Design review of a nanobody against an L7Ae-like ribosomal protein

The binder covered a patch of strands, flanked by helices and loops, on the 50S ribosomal protein L7Ae-like protein from Eubacteriaceae. The surface mixed aromatic and aliphatic side chains with charged ones.

Target sequence: MPNGSLMKIDVETFKSSPKVIGLNQTMKKMRKDEIRFVVLAEDCDAHIAETVKEACKTHQVHCIVAGTKAEIGKACEIDRPAAVIGFLDE

Starting nanobody: QVQLQESGGGLVQAGGSLRLSCATSTHSVSNYNMAWFRQAPGKEREFVAVLPRNTSITDYANSVKNRFTISRDNAKNTVYLQMNSLKPEDTAVYYCAANRAAKFNVDNLGQFNWGQGTQVTVSS

The predicted pose of the binder on its target:
Amino acid sequence: MPNGSLMKIDVETFKSSPKVIGLNQTMKKMRKDEIRFVVLAEDCDAHIAETVKEACKTHQVHCIVAGTKAEIGKACEIDRPAAVIGFLDE
Amino acid sequence: QVQLQESGGGLVQAGGSLRLSCATSTHSVSNYNMAWFRQAPGKEREFVAVLPRNTSITDYANSVKNRFTISRDNAKNTVYLQMNSLKPEDTAVYYCAANRAAKFNVDNLGQFNWGQGTQVTVSS
């Protein structure tokens, strides 16, 4: 069995929860104080990961590193990998 | 306002396992950010694990990754910490913590409501 449970990704959460996908939208919402927490892919490009982690520290938002870009894209039901997910304040 | 009561602590030899339980006073435990923290003698309370509200996504302190698992049983209104491969360095009082904050920050201890703690002692 693939290590899907070790991804710490709940497909139903990613499918059904309010969120934005991608660095730019996540940063935009974070600056507006609308982000609950961030999920960052394990295989995210280093520059993107640094940018996100610094933003999360600045805005006091928890950042969770979990899953690959491919796994996250699939969980979000889009036809491409995704490195950054910003879960929204309901 | 949610009330939290930890149990399951005790004495265990290094390499052993324990499961901690956190009974909650709510029927809606999934609506809380649930976390475990620990405090060893002479140290500040430190983050162990978190389960953000309305998700099954989990996160862990680096020192416990792949050894500890946080989980929630909504029917029992209870949160667990499964601790495997225990080390003497894991010796601490373990606290269950909860809040409803929209933007949560595990470093802001004042956001959380706290249980009374349960002692875990790992002998070498």
């Amino acid at each position: 069995m693939p290590n899907g449970s070790l991804m710490k990704i709940d497909v139903e959460t990613f499918k059904s929860s309010p969120k934005v996908i991608g660095l730019n939208q996540t940063m935009k919402k974070m600056r507006k104080d609308e982000i609950r927490f961030v999920v960052l892919a394990e295989d995210c490009d280093a520059h993107i990961a640094e940018t996100v982690k610094e933003a999360c520290k600045t805005h006091q938002v928890h950042c969770i590193v979990a899953g690959t870009k491919a796994e996250i894209g699939k969980a979000c039901e889009i036809d491409r990998p995704a490195a950054v997910i910003g879960f929204l304040d309901e | 306002q949610v009330q939290l009561q930890e149990s399951g602590g005790g004495l265990v030899q290094a390499g052993g396992s324990l499961r901690l339980s956190c009974a909650t006073s709510t029927h809606s435990v999934s609506n809380y950010n649930m976390a475990w923290f620990r405090q060893a003698p002479g140290k500040e309370r430190e983050f162990v694990a978190v389960l953000p509200r309305n998700t099954s996504i989990t996160d862990y302190a680096n020192s416990v990754k792949n050894r500890f698992t946080i989980s929630r049983d909504n029917a029992k209104n209870t949160v667990y910490l499964q601790m495997n491969s225990l080390k003497p360095e894991d010796t601490a009082v373990y606290y269950c913590a909860a809040n409803r904050a929209a933007k949560f920050n595990v470093d802001n201890l004042g956001q959380f409501n706290w249980g009374q703690g349960t002692q875990v002692t790992v002998s070498s």

All structures and binding effects here were computed rather than measured, and may be mistaken. Numbering is sequential along each chain and follows no antibody scheme.

At the start, the binder's CDR2 lay against the target's D10, T13, F14, R36, F37, H62, I64 and F87. CDR3 shared F37 and H62 and reached D33, H59, Q60, V61 and D89. Each variant was built on, and compared with, the best design so far, called the incumbent.

R53->L with D59->E was predicted to weaken binding greatly. The binder's R53 had made a backbone hydrogen bond to target R36, despite their like charges, and its D59 had hydrogen-bonded to H62 and rested on I64. The variant could not be placed reliably. A longer acid may have overshot H62, but leucine's share of the loss could not be separated.

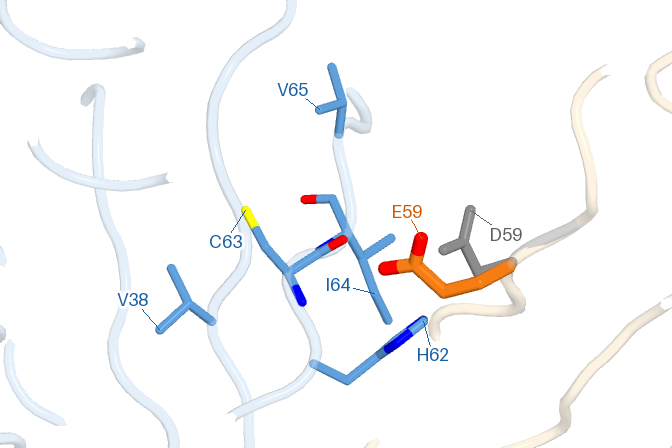
D59->E near target H62 and I64, with the variant laid onto the earlier pose; in close-ups the old side chain is gray, the new one orange and target residues blue. In every panel, a dashed line is a polar contact in that particular model; the description keeps to bonds found in a majority of the models.

T55->A with I57->Y came out behind in the prediction. T55 had touched target T13 and F37, while I57 nestled among T13, F14, F37, I64 and F87. No dependable pose emerged. Alanine offered less surface, and tyrosine may have been too bulky for that mostly hydrophobic hollow.

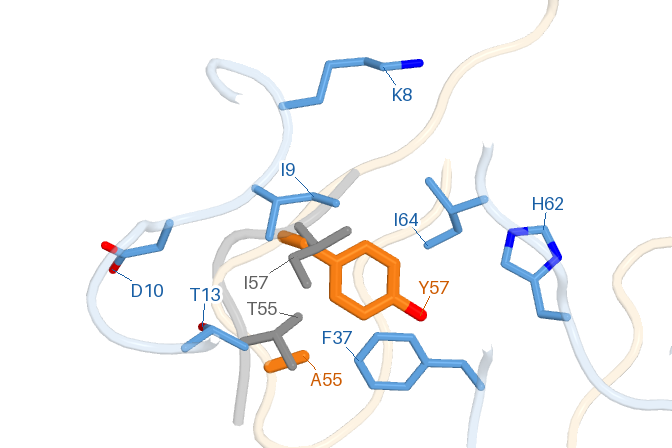
T55->A and I57->Y with target D10, T13, F37 and I64.

F104->S with N105->Y was predicted to be harmful. F104 had lain against target F37 and H62, and N105 against Q60. The new binding mode was uncertain, though serine would be expected to leave bare much of what the phenyl ring had covered.

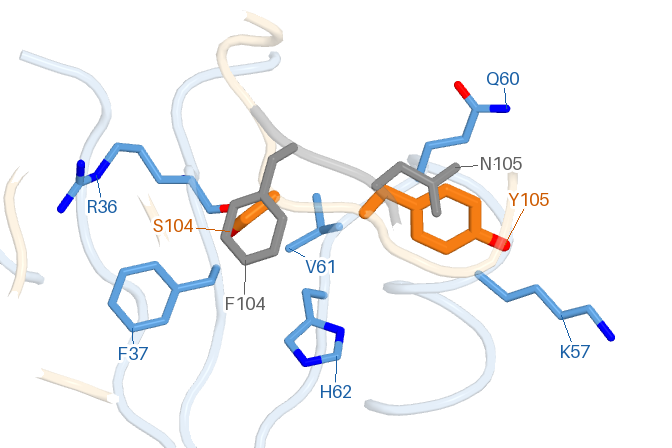
F104->S and N105->Y with target F37, Q60 and H62.

S56->R with K103->V fell far behind in the prediction. S56 had hydrogen-bonded to target D10. K103 had formed a salt bridge with target D33, hydrogen-bonded to the backbone of H59 and leaned on V61. The model found no convincing pose. Valine had neither lysine's reach nor its charge, which suggested a cause without clearing the arginine.

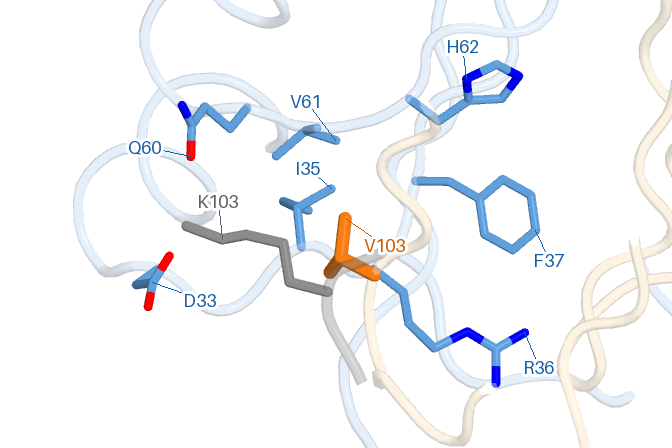
K103->V near target D33, Q60 and V61, with the variant laid onto the earlier pose.

F104->M with D107->E was predicted to strengthen binding greatly, and became the incumbent. Methionine kept phenylalanine's packing on target F37 and H62 and added backbone-to-backbone hydrogen bonds with R36 and H62. The binder's R53 also settled against R36. A flexible, unbranched side chain plausibly let the CDR3 backbone sit closer. Position 107 had no lasting target contact with either acid, so the contacts pointed to methionine, although it was not tested alone.

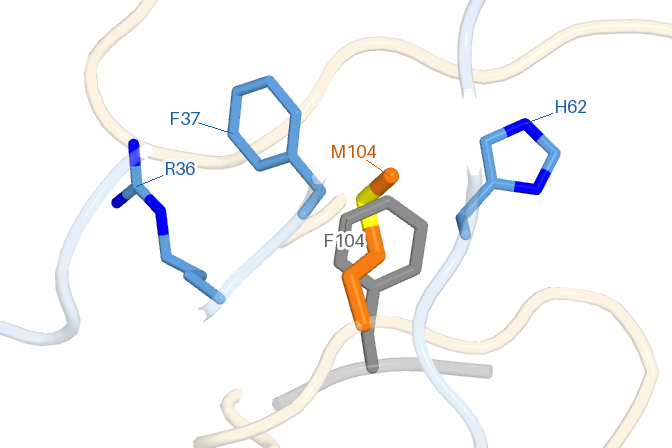
F104->M with target R36, F37 and H62.

S56->R with N99->S came out ahead in the prediction, and both were carried forward. In the incumbent, S56 had a backbone hydrogen bond to target T13. Arginine kept it and added packing on D10, where a positive charge could be welcome, though no salt bridge appeared. I57 lost a contact with target V39, and position 99 made no steady contact before or after. Arginine was evidently tolerated at 56, which cast more suspicion on the earlier K103->V.

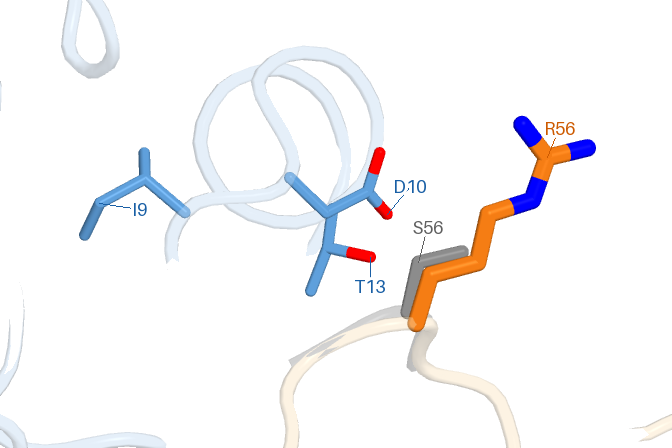
S56->R with target I9, D10 and T13.

N54->D with R100->S was predicted to be helpful and gave the next incumbent. Neither original residue had held onto the target. Afterwards D54 only grazed target S17, and S100 still had no stable partner. The contacts did not explain the gain; lower positive charge or altered loop shape were possibilities.

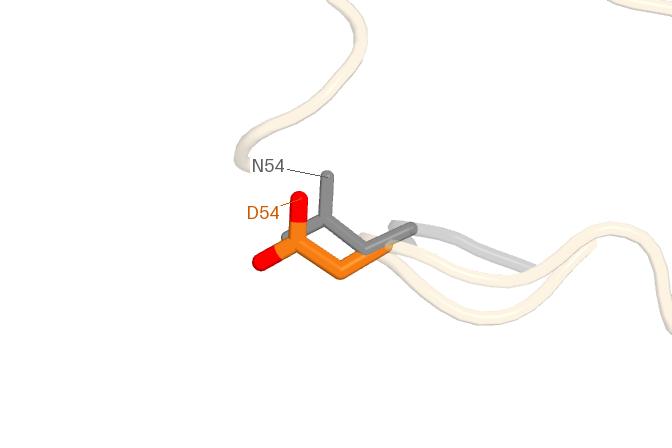
N54->D, with no target residue close enough to be drawn.

N33->R with P52->L was predicted to weaken binding sharply. The binder's N33, in CDR1, had brushed target R36, and P52 had sat on F37. No reliable pose was obtained. The new arginine may have been repelled by R36, and losing proline may have loosened CDR2.

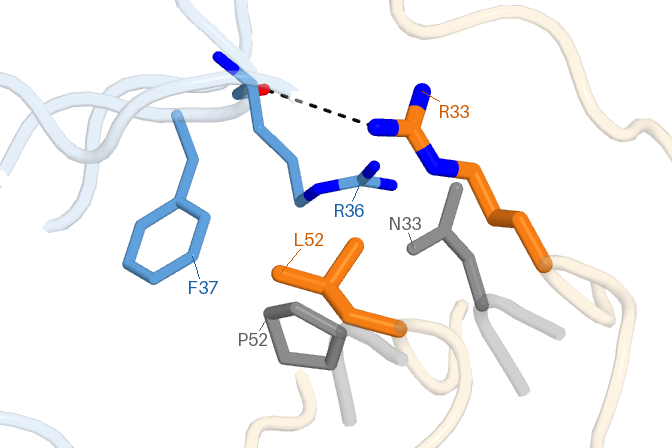
N33->R and P52->L with target R36 and F37.

R56->S with M104->F, restoring two starting residues, came out far behind in the prediction. Serine still packed on target D10 and had backbone hydrogen bonds to both D10 and T13, so little was visibly lost there. Phenylalanine kept the packing on F37 and H62 and the backbone bond to H62, but lost the one to R36. That fitted the idea that the rigid ring held the loop slightly away.

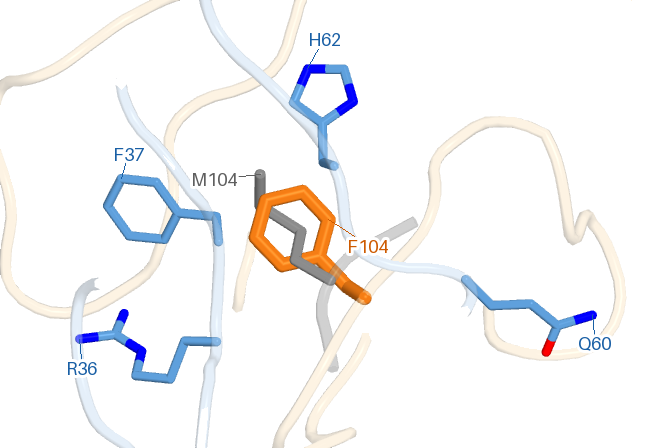
M104->F with target R36, F37, Q60 and H62.

R56->E with K103->Y was predicted to be very harmful. The model could not settle on a pose. Glutamate put a negative charge where arginine had rested on target D10, and tyrosine could not reproduce lysine's salt bridge to D33. Each substitution thus removed a positive charge beside a target acid, and either could have been responsible.

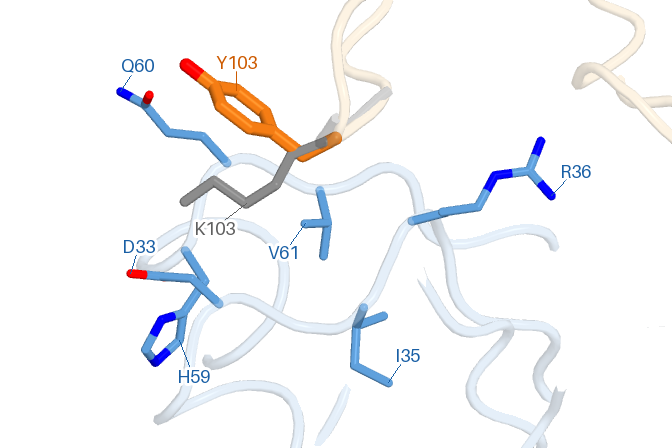
K103->Y with target D33, R36, H59 and V61.

R56->I with I57->V was predicted to weaken binding. I56 still touched target D10, but the backbone hydrogen bond to T13 was gone. V57 kept F14 and met M7 and I64, while giving up isoleucine's contacts with T13, F37 and F87. Valine, one carbon smaller, seemed to fill the hollow less well, although its branched neighbor may also have shifted the loop.

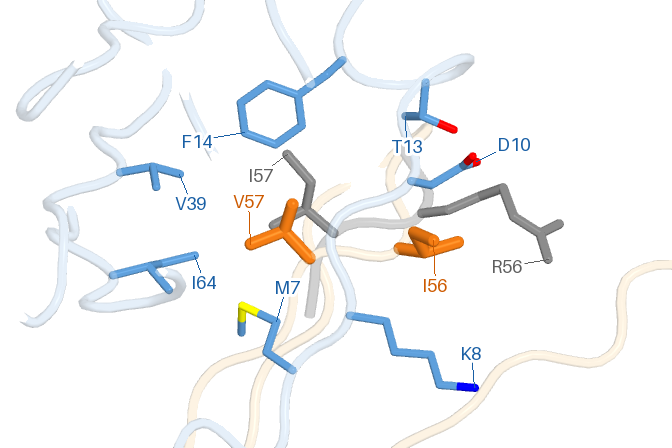
R56->I and I57->V with target M7, D10, T13, F14 and I64.

D54->E with K103->R finished far behind in the prediction. The pose shifted, and position 54 lost its faint touch on target S17. R103 lay against target R36, without lysine's links to D33, H59 and V61. Positive charge alone was apparently not enough at 103; the broad guanidinium group may not have fitted where lysine's compact amine had.

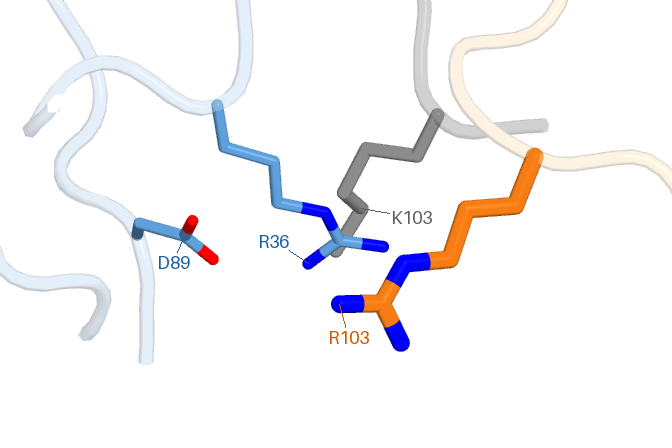
K103->R with target R36 and D89, with the old binder laid onto the new pose.

A102->G with M104->F was predicted to be harmful. Alanine had lightly touched target I35, R36 and D89, and glycine lost I35. F104 again kept its packing and its backbone bond to H62 while lacking the one to R36. The binder's K103 gained packing on D33, R36 and Q60, which evidently did not compensate.

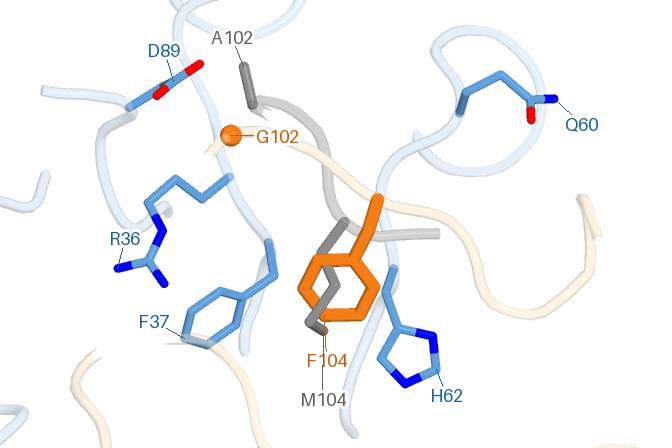
A102->G and M104->F with target R36, F37, H62 and D89.

I57->T with T58->A was predicted to weaken binding substantially. I57 had been seated against target T13, F14, F37 and F87, whereas T58 only skimmed M7 and I64. The variant's placement was uncertain. Putting a smaller, hydroxyl-bearing side chain among aromatic rings seemed the likelier cause.

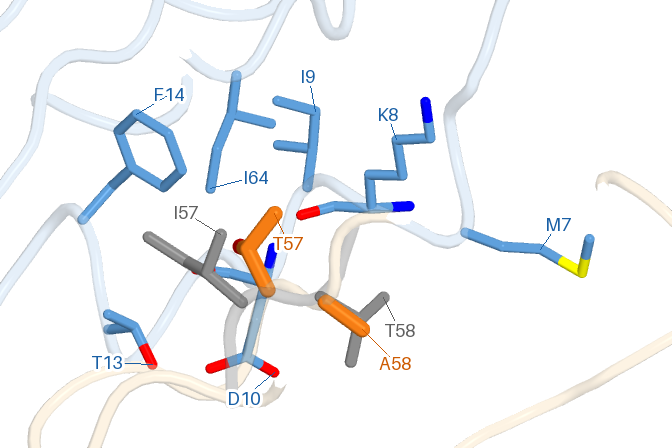
I57->T and T58->A near target M7, T13, F14 and I64, with the variant laid onto the earlier pose.

S99->T with M104->F came out far behind in the prediction. Position 99 had no steady target contact with either residue, and F104 once more lacked the backbone bond to target R36. The binder's V50 gained packing on H62, and K103 traded its packing on V61 for R36. The return to phenylalanine had now accompanied a loss with three different partners, making it the probable cause.

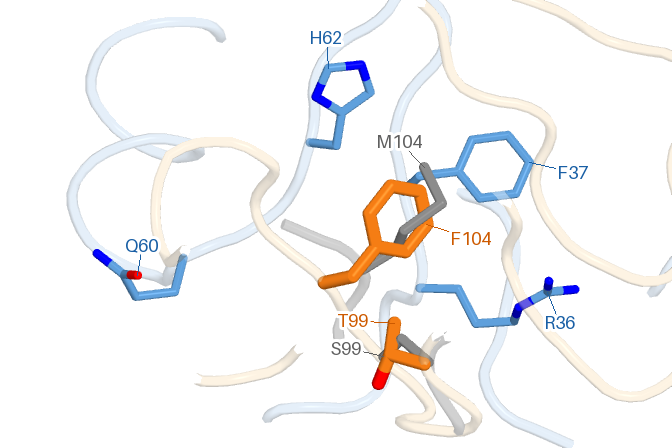
M104->F, from the variant also carrying S99->T, with target R36, F37, Q60 and H62.

R53->Q with K103->L was predicted to be strongly harmful. In the incumbent, R53 had a salt bridge to target D89 as well as its packing and backbone bond to R36. No trustworthy pose was found. Two neutral residues could not replace that bridge or the one from K103 to target D33.

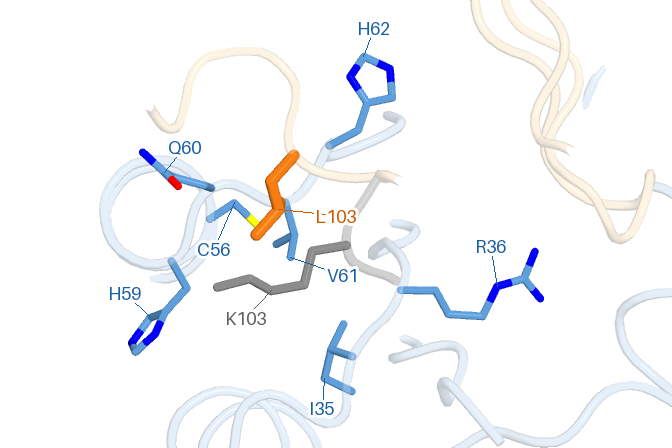
K103->L near target R36, H59, Q60 and V61, with the variant laid onto the earlier pose.

The best design overall was the variant that introduced N54->D and R100->S, on top of S56->R, N99->S, F104->M and D107->E. It came out far ahead of the start in the prediction, with a confidently modelled interface.

Final nanobody: QVQLQESGGGLVQAGGSLRLSCATSTHSVSNYNMAWFRQAPGKEREFVAVLPRDTRITDYANSVKNRFTISRDNAKNTVYLQMNSLKPEDTAVYYCAASSAAKMNVENLGQFNWGQGTQVTVSS

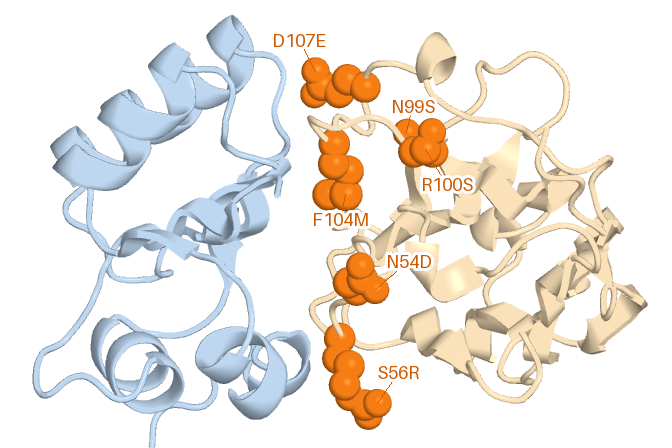
The whole final complex, with the target pale blue, the binder pale orange and side chains that differ from the start as orange spheres.

For this target, the predictions favored a hydrophobic center with positive residues at its edges, though substitutions always came in pairs and each individual preference was an inference. In CDR3, they favored methionine at 104, covering target F37 and H62 while its backbone bonded to R36 and H62. They also favored lysine at 103, reaching target D33 and the H59 backbone. The binder's N105 and V106 completed that side against Q60 and H62.

In CDR2, they favored isoleucine at 57, a medium-sized aliphatic side chain for the hollow formed by target T13, F14, F37 and F87. Arginines at 53 and 56 lay beside target D89 and D10. The binder's P52 and T55 supported the packing on F37, and its D59 bonded to H62. Positions 54, 99, 100 and 107 changed in improved variants but had little or no target contact.

The predictions argued against phenylalanine or serine at 104, tyrosine, valine or threonine at 57, and every replacement tried for K103, including arginine. More tentatively, they disfavored neutral residues at 53, an acid at 56, a longer acid at 59, loss of P52 and an arginine at binder position 33, close to target R36.